User: What is the target, and where does the binder sit on it?

Model: The target is a VOC domain-containing protein from Sphingomonas, and the binder is a nanobody. The site is a stretch of beta strands with adjoining loops, carrying both hydrophobic and charged side chains. All structures and binding effects here are computed, with no experiment behind them.

User: These are the starting sequences.

Target: MAVQLSKPQIDVGMIATDIEHALRFYRDLLGFVEVGEVDLPGICHIRRLQCGETIFRIVVPAAVPDQRAHTGAYDAETGLRYLTLTVTNLAEIVASAQAAGYPVPFPPKELRPGVMSAQIADGQGVTVELMQIEPQP

Nanobody: QVQLQESGGGLVQPGGSLRLSCAASGSIKRLDLVGWYRQAPGKQREPVAISITVSILMYAEPVKGRFTISRDNAQNKVYLQMNSLKPEDTAVYYCWLWNDETQRESWGQGTQVTVSS

A model of the two together, with the target as the first chain:
Amino acid sequence: MAVQLSKPQIDVGMIATDIEHALRFYRDLLGFVEVGEVDLPGICHIRRLQCGETIFRIVVPAAVPDQRAHTGAYDAETGLRYLTLTVTNLAEIVASAQAAGYPVPFPPKELRPGVMSAQIADGQGVTVELMQIEPQP
Amino acid sequence: QVQLQESGGGLVQPGGSLRLSCAASGSIKRLDLVGWYRQAPGKQREPVAISITVSILMYAEPVKGRFTISRDNAQNKVYLQMNSLKPEDTAVYYCWLWNDETQRESWGQGTQVTVSS
């Protein structure tokens, strides 16, 4: 039996070690809206962001993980390696990411008429694919 | 307005177990972050366990492997299973809820747990 969603979005959890670096990317660059902050000394620090209806939760454990996600190509290792955002301002987001010094593994390219794609990286192991699809007349 | 009421505390010998329960009532749209704090005599209140989601759980180091937080969102209840209790676990245990929409926390009245031979 397949899932029957009561909420039509997937929420996302990210484990981070540098909360300010993550916020500069997701909140400040991408514009995810901060909707919660909780600090539990000795356990974790939590920041909740919202993108559309999706909750993007950043958790910094007090017990810092020994391993860090790899920052290489999205297909260099298995697991969830990228997110896709379908936007109306792709070129502007990529330019802002470049200006802020984030990697742009795939510069803006028209894949087919009316469909633009690009990839930027958060510097913490996640590739963000940007898609821009023009409405058909 | 949310009200939290703990139960299940008591006196137990070292090595014993207790299960704390917390019933949430009032104007509850959903349980966002829930957890347990404790306050030992002469010490500051400290977090013990947090349930970020139903299954994403985090613990303070001194209780890892011995305590388990859980929750029942349908009944608005939060639980703390405490196993292998030690005298240093003696404290008043508080149920805690954080509501991200209002940026407000709620606290229970506390339940005493005493671990003594």

How do they meet?

Model: Numbering runs sequentially along each chain, without an antibody scheme. The nanobody's L33 in CDR1, with W96 and W98 in CDR3, gathers around target V38. Framework residues P47 and A60, with I50 in CDR2, cover target L40, P41 and I43. Also in CDR2, I52 and M58 lie over the target strands bearing I46 and V59, while D100 and Q103 in CDR3 reach target R48 and V35. Each design edits the best nanobody so far, called the parent.

User: What does L31R do?

Model: L31, in CDR1, has no lasting contact with the target. The edit is predicted to strengthen binding, and this design becomes the parent. R31 forms a salt bridge with target D11, hydrogen-bonds to the backbone of E53 and rests against I55. Its reach and charge probably gain enough to outweigh sitting near the positive target R48.

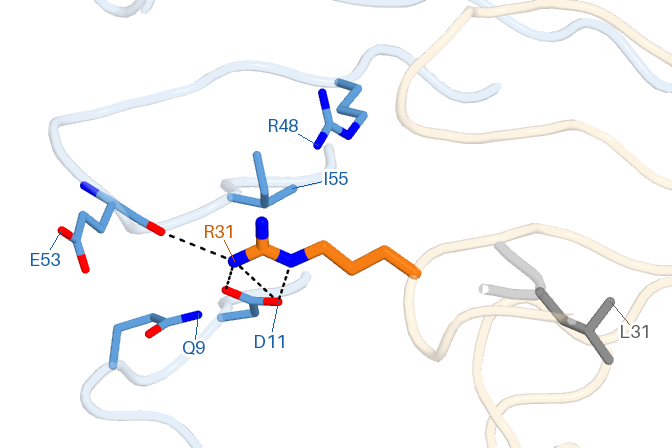
L31R near target Q9, D11, R48, E53 and I55, with the old binder laid onto the new pose, the old side chain gray, the new one orange and target residues blue. Dashes in these pictures mark polar contacts in a single prediction; a bond that most other predictions lack is treated as absent in the text.

User: What about R30G+R31E+I52F?

Model: R30 and R31 both pair with target D11, and I52 touches target I46, R57 and V59. The calculation disfavors this combination, so the parent stays. G30 makes no steady contact, and E31 pairs with target K7 instead. F52 meets target C44, I46 and V59, while binder I50 picks up target I43. Losing the bridges to D11 is a plausible cause, though the effects of the edits cannot be separated.

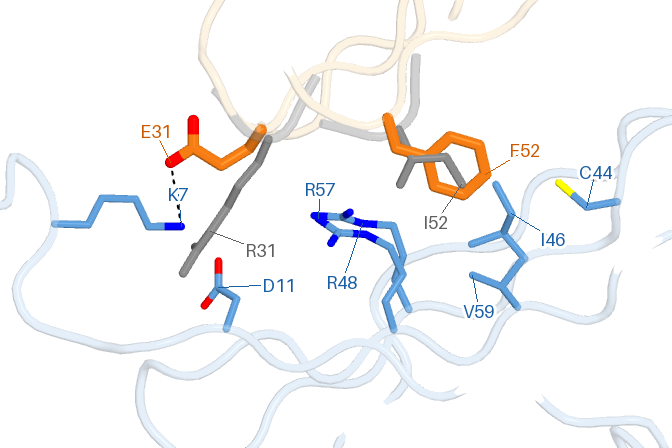
R31E and I52F with target K7, D11, C44, I46, R48, R57 and V59.

User: And M58V?

Model: M58 lies against target C44 and P61. Valine is predicted to weaken binding greatly and is not kept. The complex has no reliable pose, so there are no new contacts to read. A short, branched side chain may be unable to span the gap that flexible methionine fills.

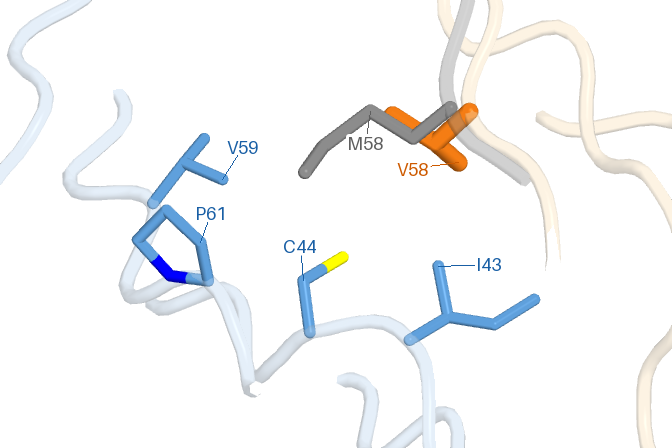
M58V with target I43, C44, V59 and P61.

User: How does Q103N fare?

Model: In the parent, Q103 leans on target V35. The edit is predicted to be harmless but brings no clear gain, so glutamine stays. N103 hydrogen-bonds to the V35 backbone, while binder D100 loses its packing against target R48. These small changes may offset each other.

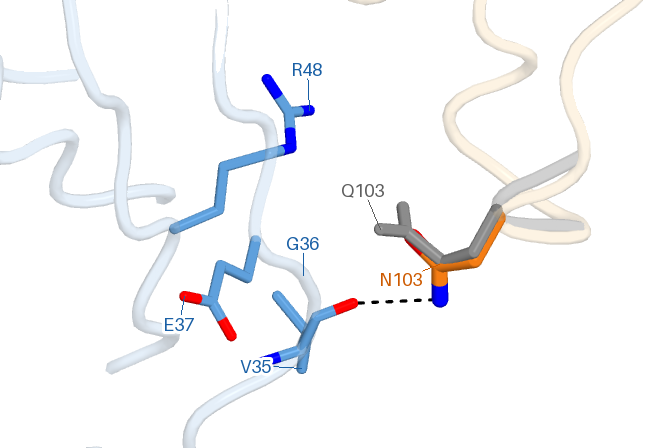
Q103N with target V35, G36, E37 and R48.

User: What happens with L33F+Y59W+W98Y?

Model: L33 and W98 both contact target V38, and Y59 in CDR2 only grazes target G42 and I43. Together the edits are predicted to diminish binding, and none is carried forward. W59 and Y98 touch what their predecessors touch, while F33 extends to target I46, R48 and R57. Binder I52 loses target R57, and D100 no longer presses against R48. The ring at 33 may crowd its neighbors, but this design alone cannot assign the blame.

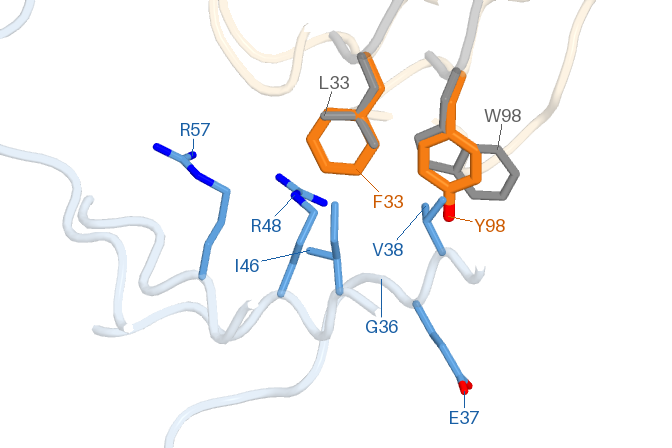
L33F and W98Y with target G36, E37, V38, I46, R48 and R57.

User: What does Q103S do?

Model: This again replaces the glutamine resting on target V35. Predicted binding is essentially unchanged, and the parent stands. S103 hydrogen-bonds to the V35 backbone, and binder I52 loses touch with target R57. The position seems to accept polar side chains of different lengths.

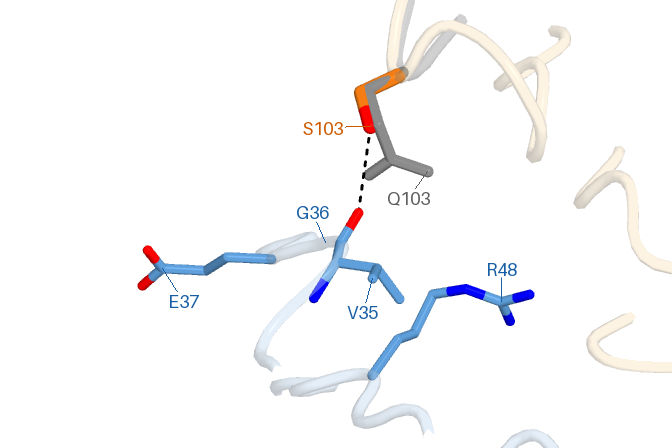
Q103S with target V35, G36, E37 and R48.

User: And Y59F?

Model: Y59 brushes target G42 and I43. The calculation neither favors nor disfavors the edit, so tyrosine remains. F59 makes the same glancing contact, which suggests the hydroxyl adds little.

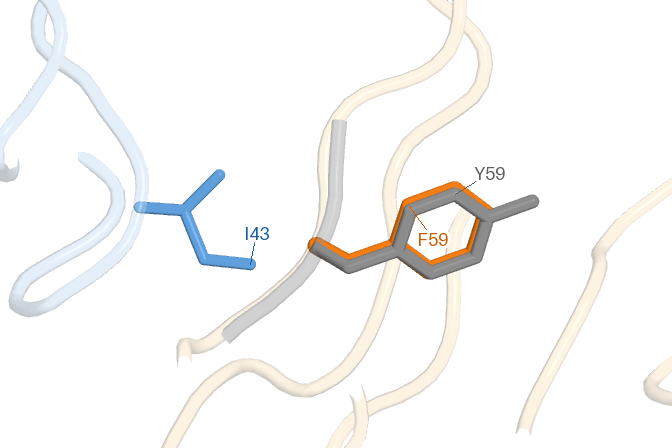
Y59F with target I43.

User: How about R31Y+I50L+D100I?

Model: R31 engages target D11, E53 and I55, I50 touches target L40, and D100 forms a salt bridge with target R48. This set is predicted to be harmful and is dropped. Y31 only skims D11, L50 touches L40 and I43, and I100 lies against R48 with no charge to pair. Binder R30 also loses its bridge to D11. Target V59 trades binder I52 for M58, and target I43 loses binder A60. The missing salt bridges may matter most, though no edit is isolated here.

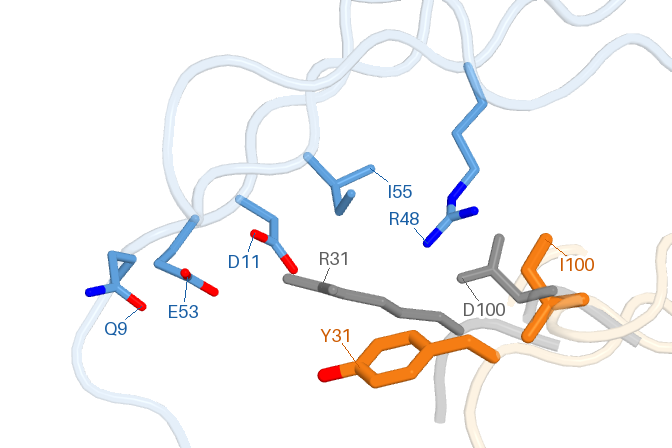
R31Y and D100I with target Q9, D11, R48, E53 and I55.

User: What comes of D100Q?

Model: D100 sits against target R48 and pairs with its charge. Glutamine is predicted to boost binding, so the parent now carries L31R+D100Q. Q100 hydrogen-bonds to both R48 and the backbone of target V35. Binder L33 gains target I46 and R48, and W98 gains target G36, although I52 loses R57. The longer, neutral amide can both donate and accept hydrogen bonds, which, with the closer packing nearby, apparently more than repays the salt bridge.

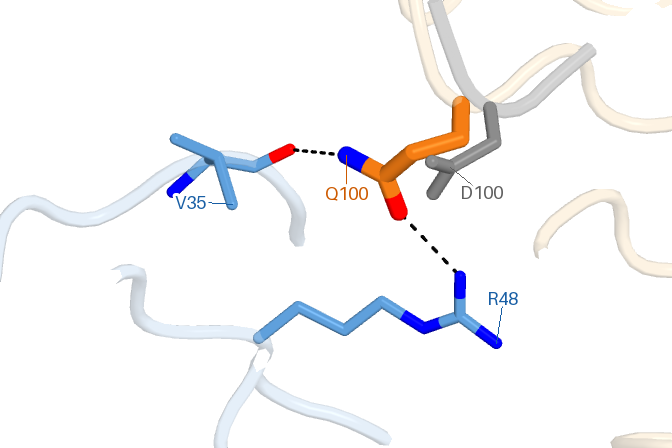
D100Q with target V35 and R48.

User: What about L57V?

Model: L57, in CDR2, has no consistent contact with the target. The edit is predicted to be neutral and is not adopted. V57 makes no steady contact either, which probably explains the indifference.

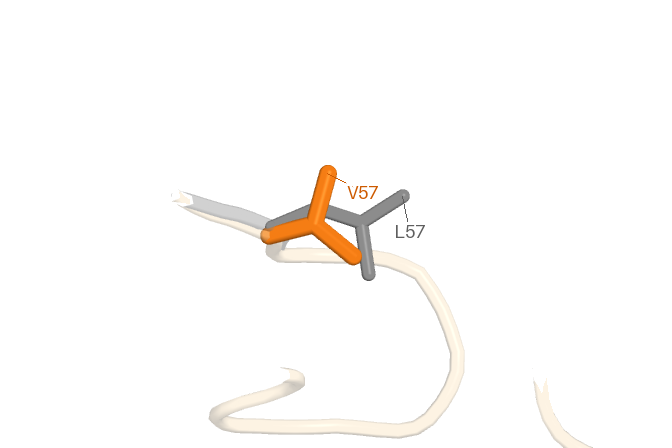
L57V, with no target residue close enough to be drawn.

User: And L33F on its own?

Model: L33 now nestles among target V38, I46 and R48. Phenylalanine is disfavored by the calculation, so leucine stays. F33 keeps those partners and adds target R57, but binder W98 loses contact with R48. Q100 gives up its hydrogen bonds to V35 and R48 and merely rests against the latter. The ring touches more of the target, yet its bulk seems to disrupt the polar contacts beside it.

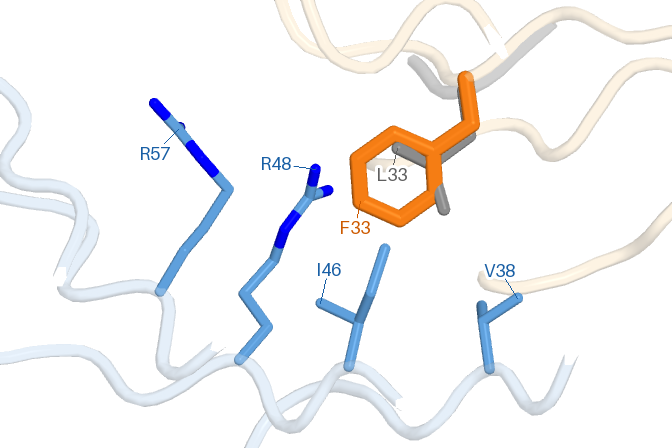
L33F with target V38, I46, R48 and R57.

User: How does I50E fare?

Model: I50 sits against target L40. The edit is predicted to diminish binding sharply, leaving the parent in place. No dependable pose emerges. The likely reason is the cost of burying a negative charge against a hydrophobic patch.

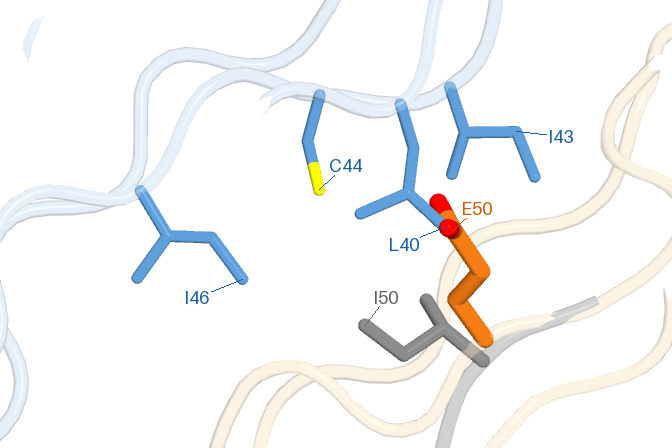
I50E, with the variant laid onto the earlier design's pose, near target L40, I43, C44 and I46.

User: What does I50V+I52L+N99S do?

Model: I50 touches target L40, I52 touches target I46 and V59, and N99 in CDR3 has no stable target contact. The calculation favors this design, and all three edits join the parent. V50 and L52 keep the same partners, and S99 still has none. Binder R30 and R31 now lie near the like-charged target R57, which would not ordinarily help. The contacts do not explain the gain, and no single edit can be credited.

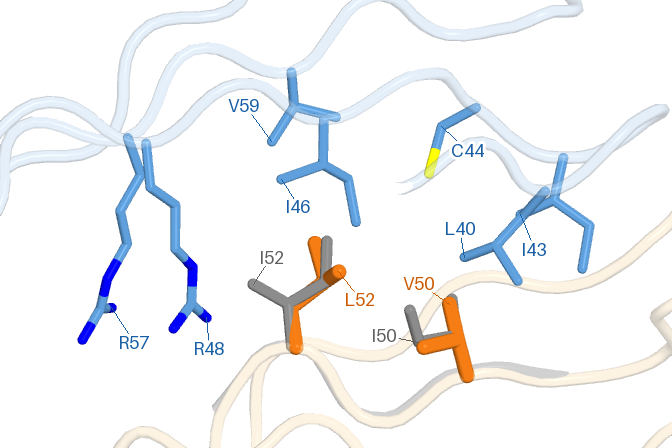
I52L and I50V with target L40, I43, C44, I46, R48, R57 and V59.

User: What about L33Q?

Model: L33 still contacts target V38, I46 and R48. Glutamine is predicted to be very harmful and is discarded. The nanobody cannot be placed with confidence. A polar amide probably makes a poor partner for the aliphatic V38 and I46.

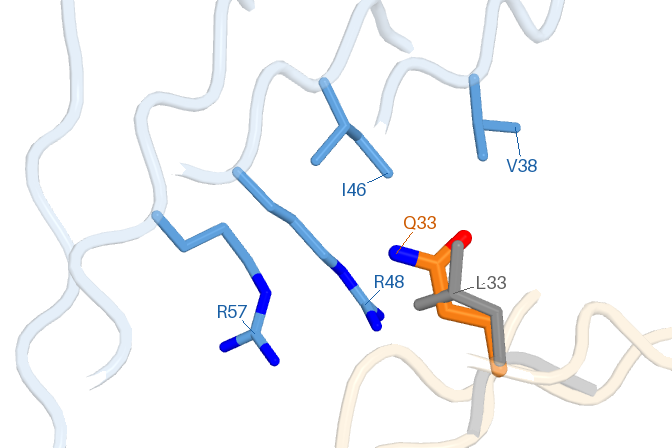
L33Q with target V38, I46, R48 and R57.

User: And R31Y by itself?

Model: R31 bridges to target D11, touches I55 and hydrogen-bonds to the E53 backbone, while its own backbone bonds to target R48. A large weakening of binding is predicted, so arginine stays. Y31 finds no steady contact, binder R30 loses its bridge to D11, and L33 loses R48. Arginine at 31 appears to hold this part of CDR1 against the target.

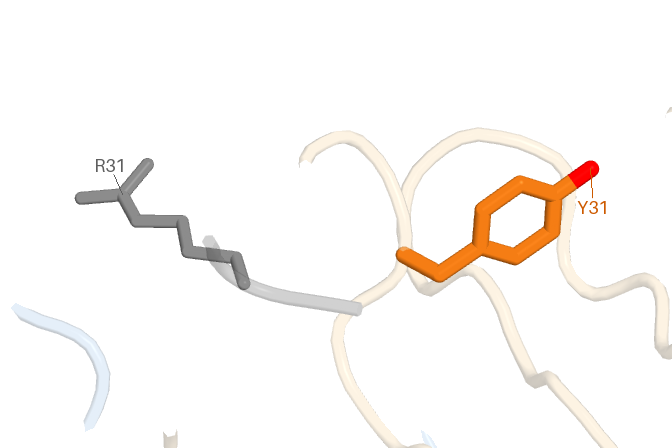
R31Y, with the old binder laid onto the new pose and no target residue close enough to be drawn.

User: Which design is best overall?

Model: It is L31R+I50V+I52L+N99S+D100Q, which is predicted to bind far more strongly than the start and has a confidently modelled interface.

Its sequence is: QVQLQESGGGLVQPGGSLRLSCAASGSIKRRDLVGWYRQAPGKQREPVAVSLTVSILMYAEPVKGRFTISRDNAQNKVYLQMNSLKPEDTAVYYCWLWSQETQRESWGQGTQVTVSS

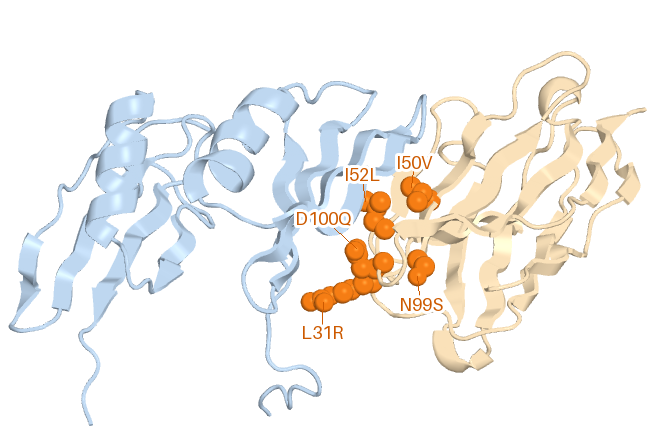
The whole final complex, with the target pale blue, the binder pale orange and the side chains that differ from the start as orange spheres.

User: What does this target want from a binder?

Model: The predictions favor a hydrophobic center with specific polar contacts around it. On the binder, that means arginine at 31, joining R30 at target D11, and glutamine at 100, linking target R48 and the V35 backbone. In the center they favor leucine at 33 against target V38 and I46, aliphatic residues at 50 and 52 over target L40, I46 and V59, and methionine at 58 reaching target C44 and P61. Binder Y37, P47, A60, W96 and W98 complete the modelled surface, though none is tested alone.

The modest edits at 57, 59 and 103 make little predicted difference. The calculation argues against tyrosine at 31, an aromatic ring or polar amide at 33, a negative charge at 50 and a short, branched side chain at 58.